The target was a nucleotidyltransferase domain-containing protein from the PVC group.

Target sequence: MRRPKIDIPKKDIEEFCKKNHIDALALFGSVLSDQFNSESDIDFLVQFERDHKPSLFGIVRMEEELKVLFQRDIDLKTPFEISKFFREEVIKEAYPIYGSKRFQSHRSYS

Starting minibinder sequence: SKKEKKKAIEKVKRLVEEFENEYEELSPSSPRARKEFRKELEEQKDEVEEELEEVEEDADDEDEEELDRLLLSLLEKLKSLLERRIAALA

Backbone model:
Amino acid sequence: MRRPKIDIPKKDIEEFCKKNHIDALALFGSVLSDQFNSESDIDFLVQFERDHKPSLFGIVRMEEELKVLFQRDIDLKTPFEISKFFREEVIKEAYPIYGSKRFQSHRSYS
Amino acid sequence: SKKEKKKAIEKVKRLVEEFENEYEELSPSSPRARKEFRKELEEQKDEVEEELEEVEEDADDEDEEELDRLLLSLLEKLKSLLERRIAALA
């Protein structure tokens, strides 16, 4: 598993995830690679609690909160915002930073 | 706030661009895979409809009227793309 190119403030992350009803949070993308640089965004993969999906503005506010923590632009994505073509690979290679719940590669239809 | 709306606009623009690219490249081959993908797109469409309602409820400030119109227009475009894809998978 590749290591993040950033420091992870675990306590702040735990507080953030609990406040926002997040089941799992992981890093993916360039932050795990040698391509990561001073202009790179930090990509997060997020799974919310089943009945607590945030609105678009809720997501934007969460990204601003993480931006304060990491001092970088943030892109917060659910697995379903990742191309279906790459979704399973992204989930497999993501670096977990919060939670024990697995990311879903298929939506649960009910 | 104006900053939050501008950021939301940028996010939806990226979603529209990504969806347009995937629409042309993604073609599930089995009837089961098509049915599952259609259900995923229906859920995404429902989410976009909820976002449209939220933006319309927040659209009350003359200073942000242009941003509200742009955001609504982008969300409507995203909804239309989803509807066309769902119909193609029916």
């Amino acid at each position: 598993m590749r290591r993040p190119k950033i420091d992870i403030p675990k306590k702040d992350i735990e507080e953030f995830c609990k406040k926002n009803h997040i089941d799992a949070l992981a890093l993916f993308g360039s932050v795990l690679s040698d391509q990561f640089n001073s202009e790179s965004d930090i990509d997060f993969l997020v799974q919310f609690e089943r009945d607590h999906k945030p609105s678009l503005f809720g997501i934007v506010r969460m990204e601003e909160e993480l931006k304060v923590l990491f001092q970088r632009d943030i892109d917060l994505k659910t697995p379903f915002e990742i191309s279906k073509f790459f979704r399973e690979e992204v989930i497999k290679e993501a670096y977990p930073i919060y939670g024990s719940k697995r990311f879903q590669s298929h939506r649960s239809y009910s | 706030s104006k900053k939050e709306k501008k950021k939301a606009i940028e996010k939806v623009k990226r979603l529209v661009e990504e969806f347009e690219n995937e629409y042309e490249e993604l073609s599930p081959s089995s009837p089961r895979a098509r049915k599952e993908f259609r259900k995923e797109l229906e859920e995404q469409k429902d989410e976009v409809e909820e976002e449209l309602e939220e933006v319309e409820e927040d659209a009350d400030d003359e200073d942000e009227e242009e941003l509200d119109r742009l955001l609504l227009s982008l969300l409507e475009k995203l909804k239309s793309l989803l509807e066309r894809r769902i119909a193609a998978l029916a």

All structures and effects on binding were computed, and none was tested experimentally.

## Mutant 1: E22F and E43D

When E22F and E43D were introduced into the starting design, predicted binding was greatly weakened. Binder loop residue E22 had rested against target S83, while E43, in helix 2, had formed a salt bridge with target R107. The mutant could not be placed reliably on the target, and the loss could not be assigned to either swap.

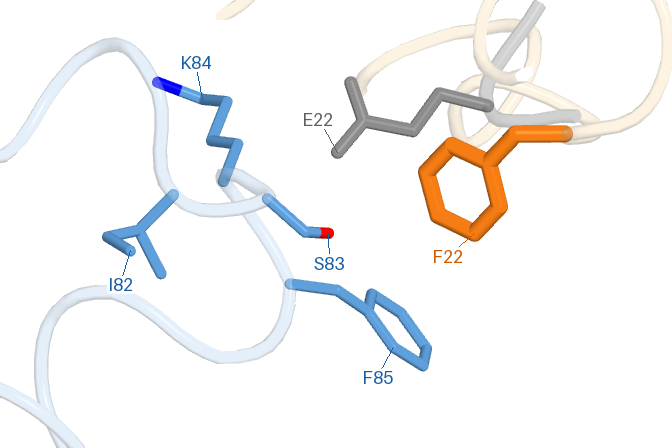
E22F overlaid on the earlier pose, with the old side chain gray, the new one orange and target I82, S83, K84 and F85 blue. Throughout, dashed lines are the polar contacts of just the one model drawn; the description keeps to bonds found in a majority of the models.

## Mutant 2: E4R and E22L

The binder with E4R and E22L was a weaker predicted hit than the incumbent, still the starting design. In helix 1, R4 exchanged a salt bridge to target R61 for one to E64 and lay against target F57 and V60. Binder K7 lost its own bridge to E64, suggesting competition. L22 left target S83 and only grazed K84, so either swap could have been responsible.

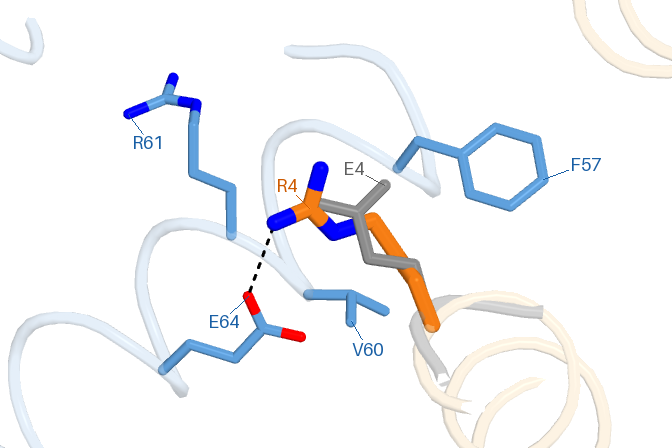
E4R with target F57, V60, R61 and E64.

## Mutant 3: E22M

Predicted affinity for the E22M mutant went down. The contact with target S83 disappeared, and binder E18 came unfavorably close to the similarly charged target D75, although binder E36 gained contact with target Y109. All three hydrophobic replacements at position 22 had now appeared in poorer designs, suggesting that a polar side chain better suited the neighboring serine.

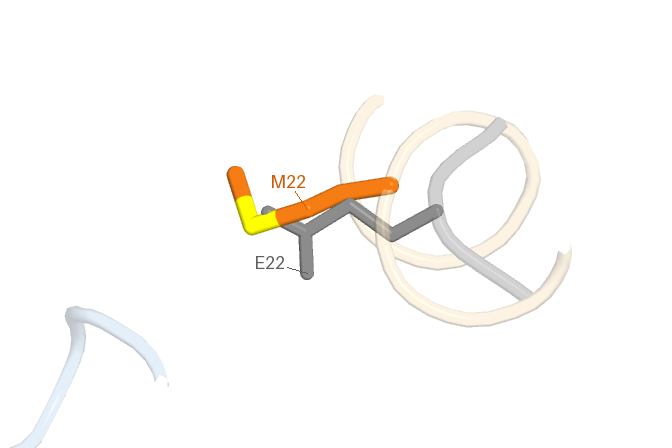
E22M, with the old binder overlaid on the new pose and no target residue near enough to draw.

## Mutant 4: E54D

E54D seemed to leave modeled affinity intact and was not retained. In helix 2, E54 had only brushed target S55 and F57, and the shorter aspartate brushed S55 alone. In this pose there was probably little to lose.

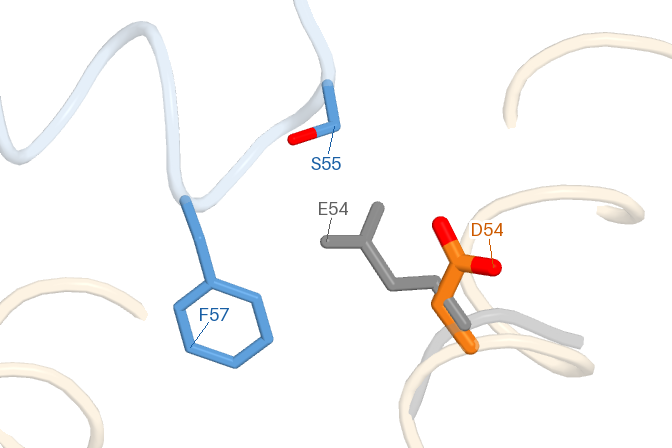
E54D with target S55 and F57.

## Mutant 5: E43Q

Under E43Q, predicted binding was essentially unaffected, and the incumbent stood. Glutamine, similar in size but uncharged, still lay against target R107 without forming the salt bridge. That charge pair therefore appeared dispensable.

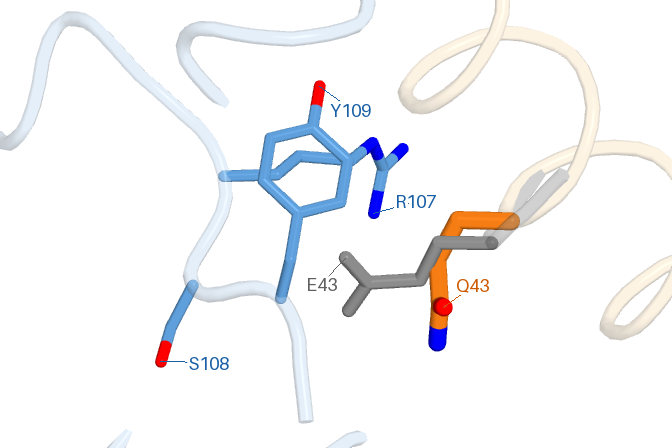
E43Q with target R107, S108 and Y109.

## Mutant 6: K39A and E43Y

When K39A and E43Y were introduced, computed binding was left largely unchanged. A39 gave up most of the lysine's contact with target Y109. Y43 packed against target R107 and hydrogen-bonded to it, while binder E40 lost contact with that arginine. These changes may have been minor or may have offset one another, and neither swap was kept.

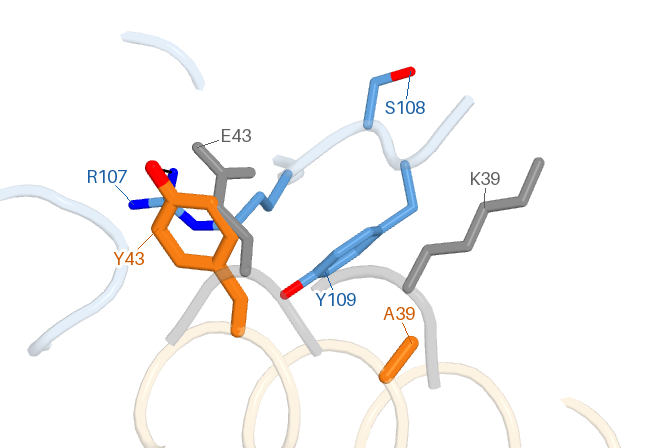
E43Y and K39A with target R107, S108 and Y109.

## Mutant 7: L26F

The binder with L26F was predicted to be comparable to the incumbent. Loop residue L26 had skimmed target K84 and F85, whereas phenylalanine settled against F85. The closer aromatic contact brought no evident benefit, and the starting design remained in place.

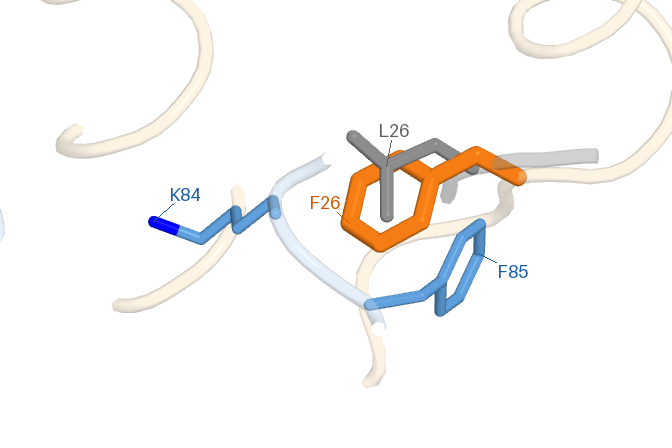
L26F with target K84 and F85.

## Mutant 8: E18R and R32A

Predicted affinity for the mutant with E18R and R32A went up, making it the incumbent. In helix 1, position 18 traded a salt bridge with target K77 for a hydrogen bond to the backbone of target E81. Arginine's length and hydrogen-bond donors suit it to reaching backbone carbonyls. Binder position 32 made no lasting target contact before or after, so E18R was the likelier contributor, although it was never tested alone.

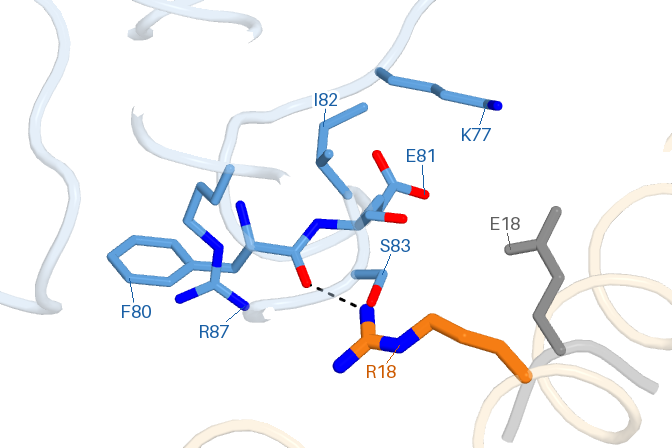
E18R with target K77, F80, E81, I82, S83 and R87.

## Mutant 9: E36Q and E43R

E36Q and E43R together seemed to diminish modeled affinity sharply and were discarded. Binder E36 had touched target Y109, and E43 had paired with target R107. Since neutral residues had been tolerated at position 43, repulsion between two arginines was more plausible than simple loss of the bridge. The mutant had no dependable pose, however, and a role for E36Q could not be excluded.

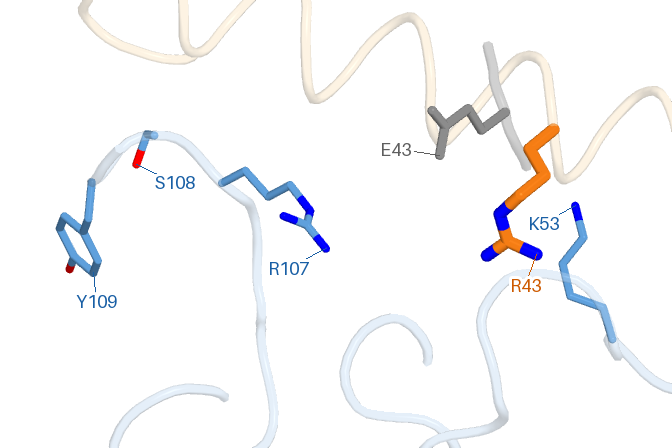
E43R with target K53, R107, S108 and Y109.

## Mutant 10: F37W and E51F

Under F37W and E51F, both in helix 2, predicted binding was better, and both swaps were carried forward. W37 preserved the contact with target K84. F51 stayed against target S55 and L56 but lost the hydrogen bond to the L56 backbone. Elsewhere, binder L15 gained contact with target E81, E40 a salt bridge to target K84, and Q44 a hydrogen bond to the target F80 backbone. Larger nonpolar surfaces may have seated the helix better, though neither swap was isolated.

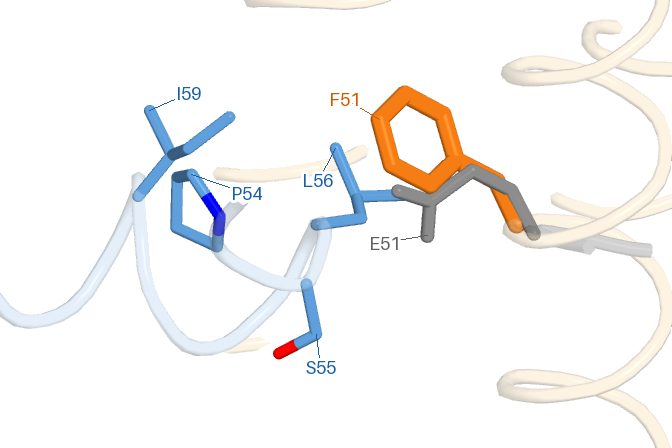
E51F with target P54, S55, L56 and I59.

## Mutant 11: K11R and E54T

When K11R and E54T were introduced, predicted binding was severely weakened, and neither was kept. R11 retained most of the lysine's contacts but bridged to target E81 in place of D75. Binder E54, once peripheral, had by now formed hydrogen bonds to target S55 and the backbone of L56 and F57, as expected of a carboxylate capping the start of a helix. The shorter threonine kept only the packing against F57, which binder D58 no longer touched. Losing the cap was a plausible cause, but K11R may have contributed.

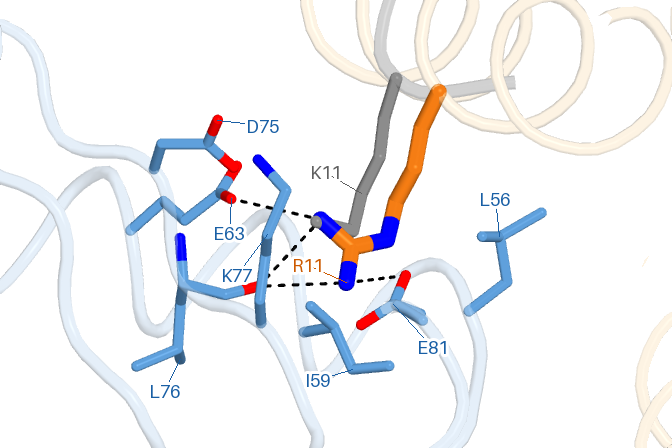
K11R with target L56, I59, E63, D75, L76, K77 and E81.

## Mutant 12: E40Y

The binder with E40Y was a weaker computed hit and did not replace the incumbent. E40, in helix 2, had lain against target F80 and bridged to K84 and R87. The mutant adopted a different pose, with Y40 against target K53 and L56 and hydrogen-bonded to the P54 and L56 backbone. The acid had probably helped to hold the helix over the basic patch.

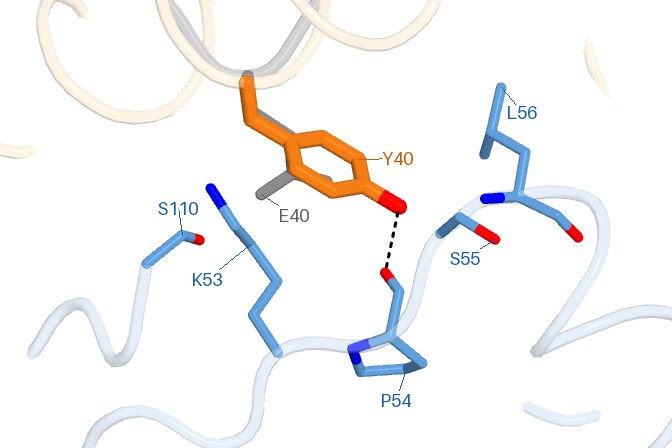
E40Y, with the old binder overlaid on the new pose, near target K53, P54, S55, L56 and S110.

## Mutant 13: K7R

Predicted affinity for the K7R mutant rose, and it became the incumbent. K7 had paired with target E64 but sat near the positive target K67. Arginine kept the contact with target V60, bridged instead to E63 and D75, and hydrogen-bonded to the I74 backbone. Binder K11 also shifted its packing from target I59 to E63. The broad guanidinium group likely helped by engaging several acceptors away from the like charge.

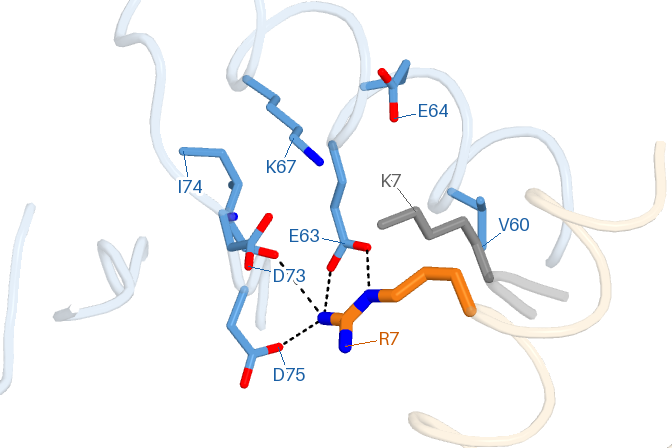
K7R with target V60, E63, E64, K67, D73, I74 and D75.

## Mutant 14: P28D

P28D seemed to leave computed affinity intact and was not adopted. Neither residue at this loop position engaged the target consistently. Binder L26 lost its contact with target F85, apparently at little cost.

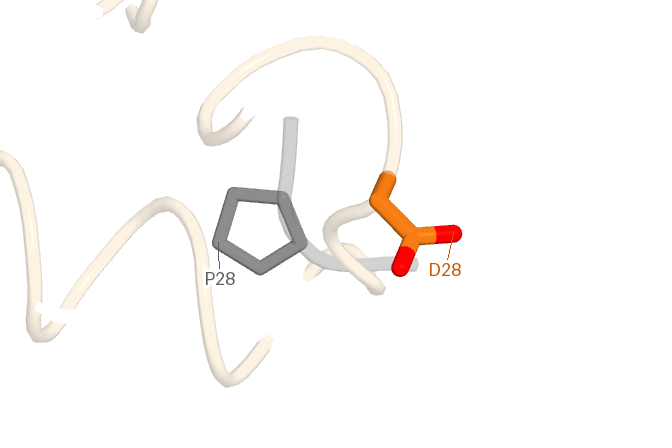
P28D, with the old binder overlaid on the new pose and no target residue within drawing range.

## Mutant 15: K5V and L26Y

Under K5V and L26Y, predicted binding was far worse, and the incumbent stood. Binder K5 had lain against target F57, and L26 against target F85. Valine is shorter than lysine and less favorable in helices, while tyrosine adds a hydroxyl to the ring tolerated earlier at position 26. With no credible pose, contacts could not distinguish these explanations.

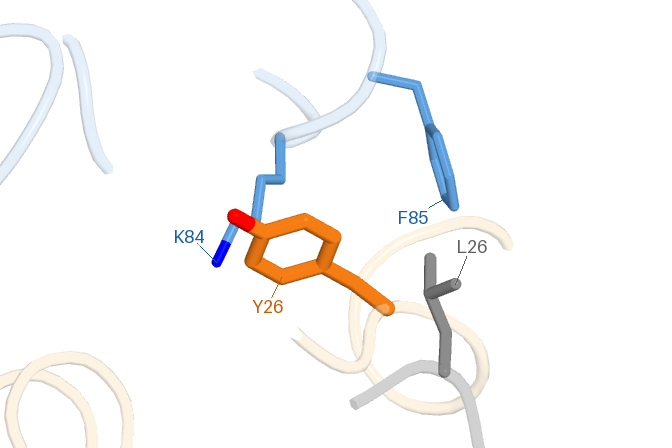
L26Y overlaid on the earlier pose, with target K84 and F85.

## Mutant 16: L26Y and E54M

When L26Y and E54M were introduced, modeled binding was greatly weakened, and both were rejected. No reliable complex emerged. Methionine could not be expected to reproduce the hydrogen bonds of binder E54 to target S55, L56 and F57. Yet L26Y, beside target F85, was shared with the previous mutant, so either swap might have caused the loss.

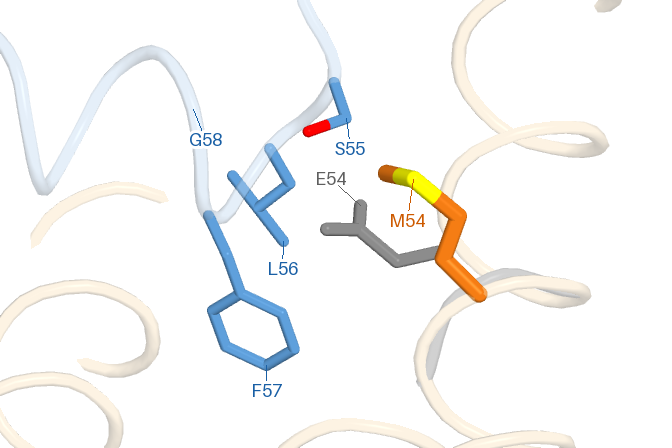
E54M overlaid on the earlier pose, with target S55, L56, F57 and G58.

## The resulting design

The best design was mutant 13, which carried K7R, E18R, R32A, F37W and E51F. It was predicted to bind far better than the starting design, through a confidently modeled interface.

Final sequence: SKKEKKRAIEKVKRLVERFENEYEELSPSSPAARKEWRKELEEQKDEVEEFLEEVEEDADDEDEEELDRLLLSLLEKLKSLLERRIAALA

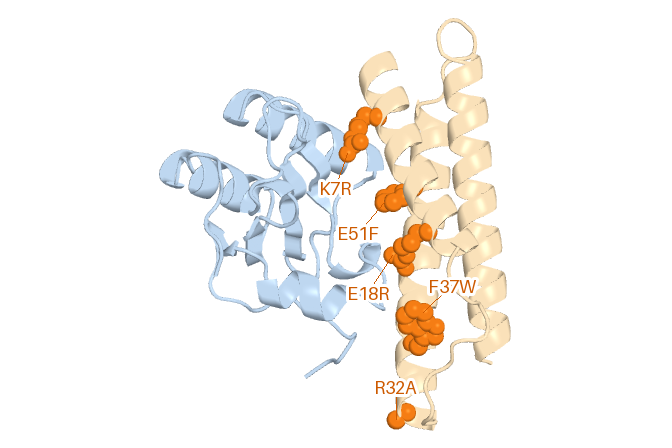
The final complex, with the target pale blue, the binder pale orange and side chains that differ from the start as orange spheres.

In binder helix 1, the predictions favored basic residues facing target E63 and D75, supplied by R7, K11 and R14, with arginine at position 7 the only gain isolated by a single swap. They also favored a design with R18 reaching the backbone of target F80 and E81. The hydrophobic target residues L56 and F57 were covered by nonpolar binder A8, V12, F51, V55 and L71, with E54 bonding to their backbone. Around target S83, K84 and R87, the preferred binder offered a polar residue at 22, an aromatic one at 37 and an acid at 40. Position 43 tolerated glutamate, glutamine or tyrosine.

The predictions disfavored hydrophobic residues at binder position 22 and tyrosine at 40. On the evidence of paired swaps only, they also argued against arginine at 43 or 11, tyrosine at 26, and removing the carboxylate at 54.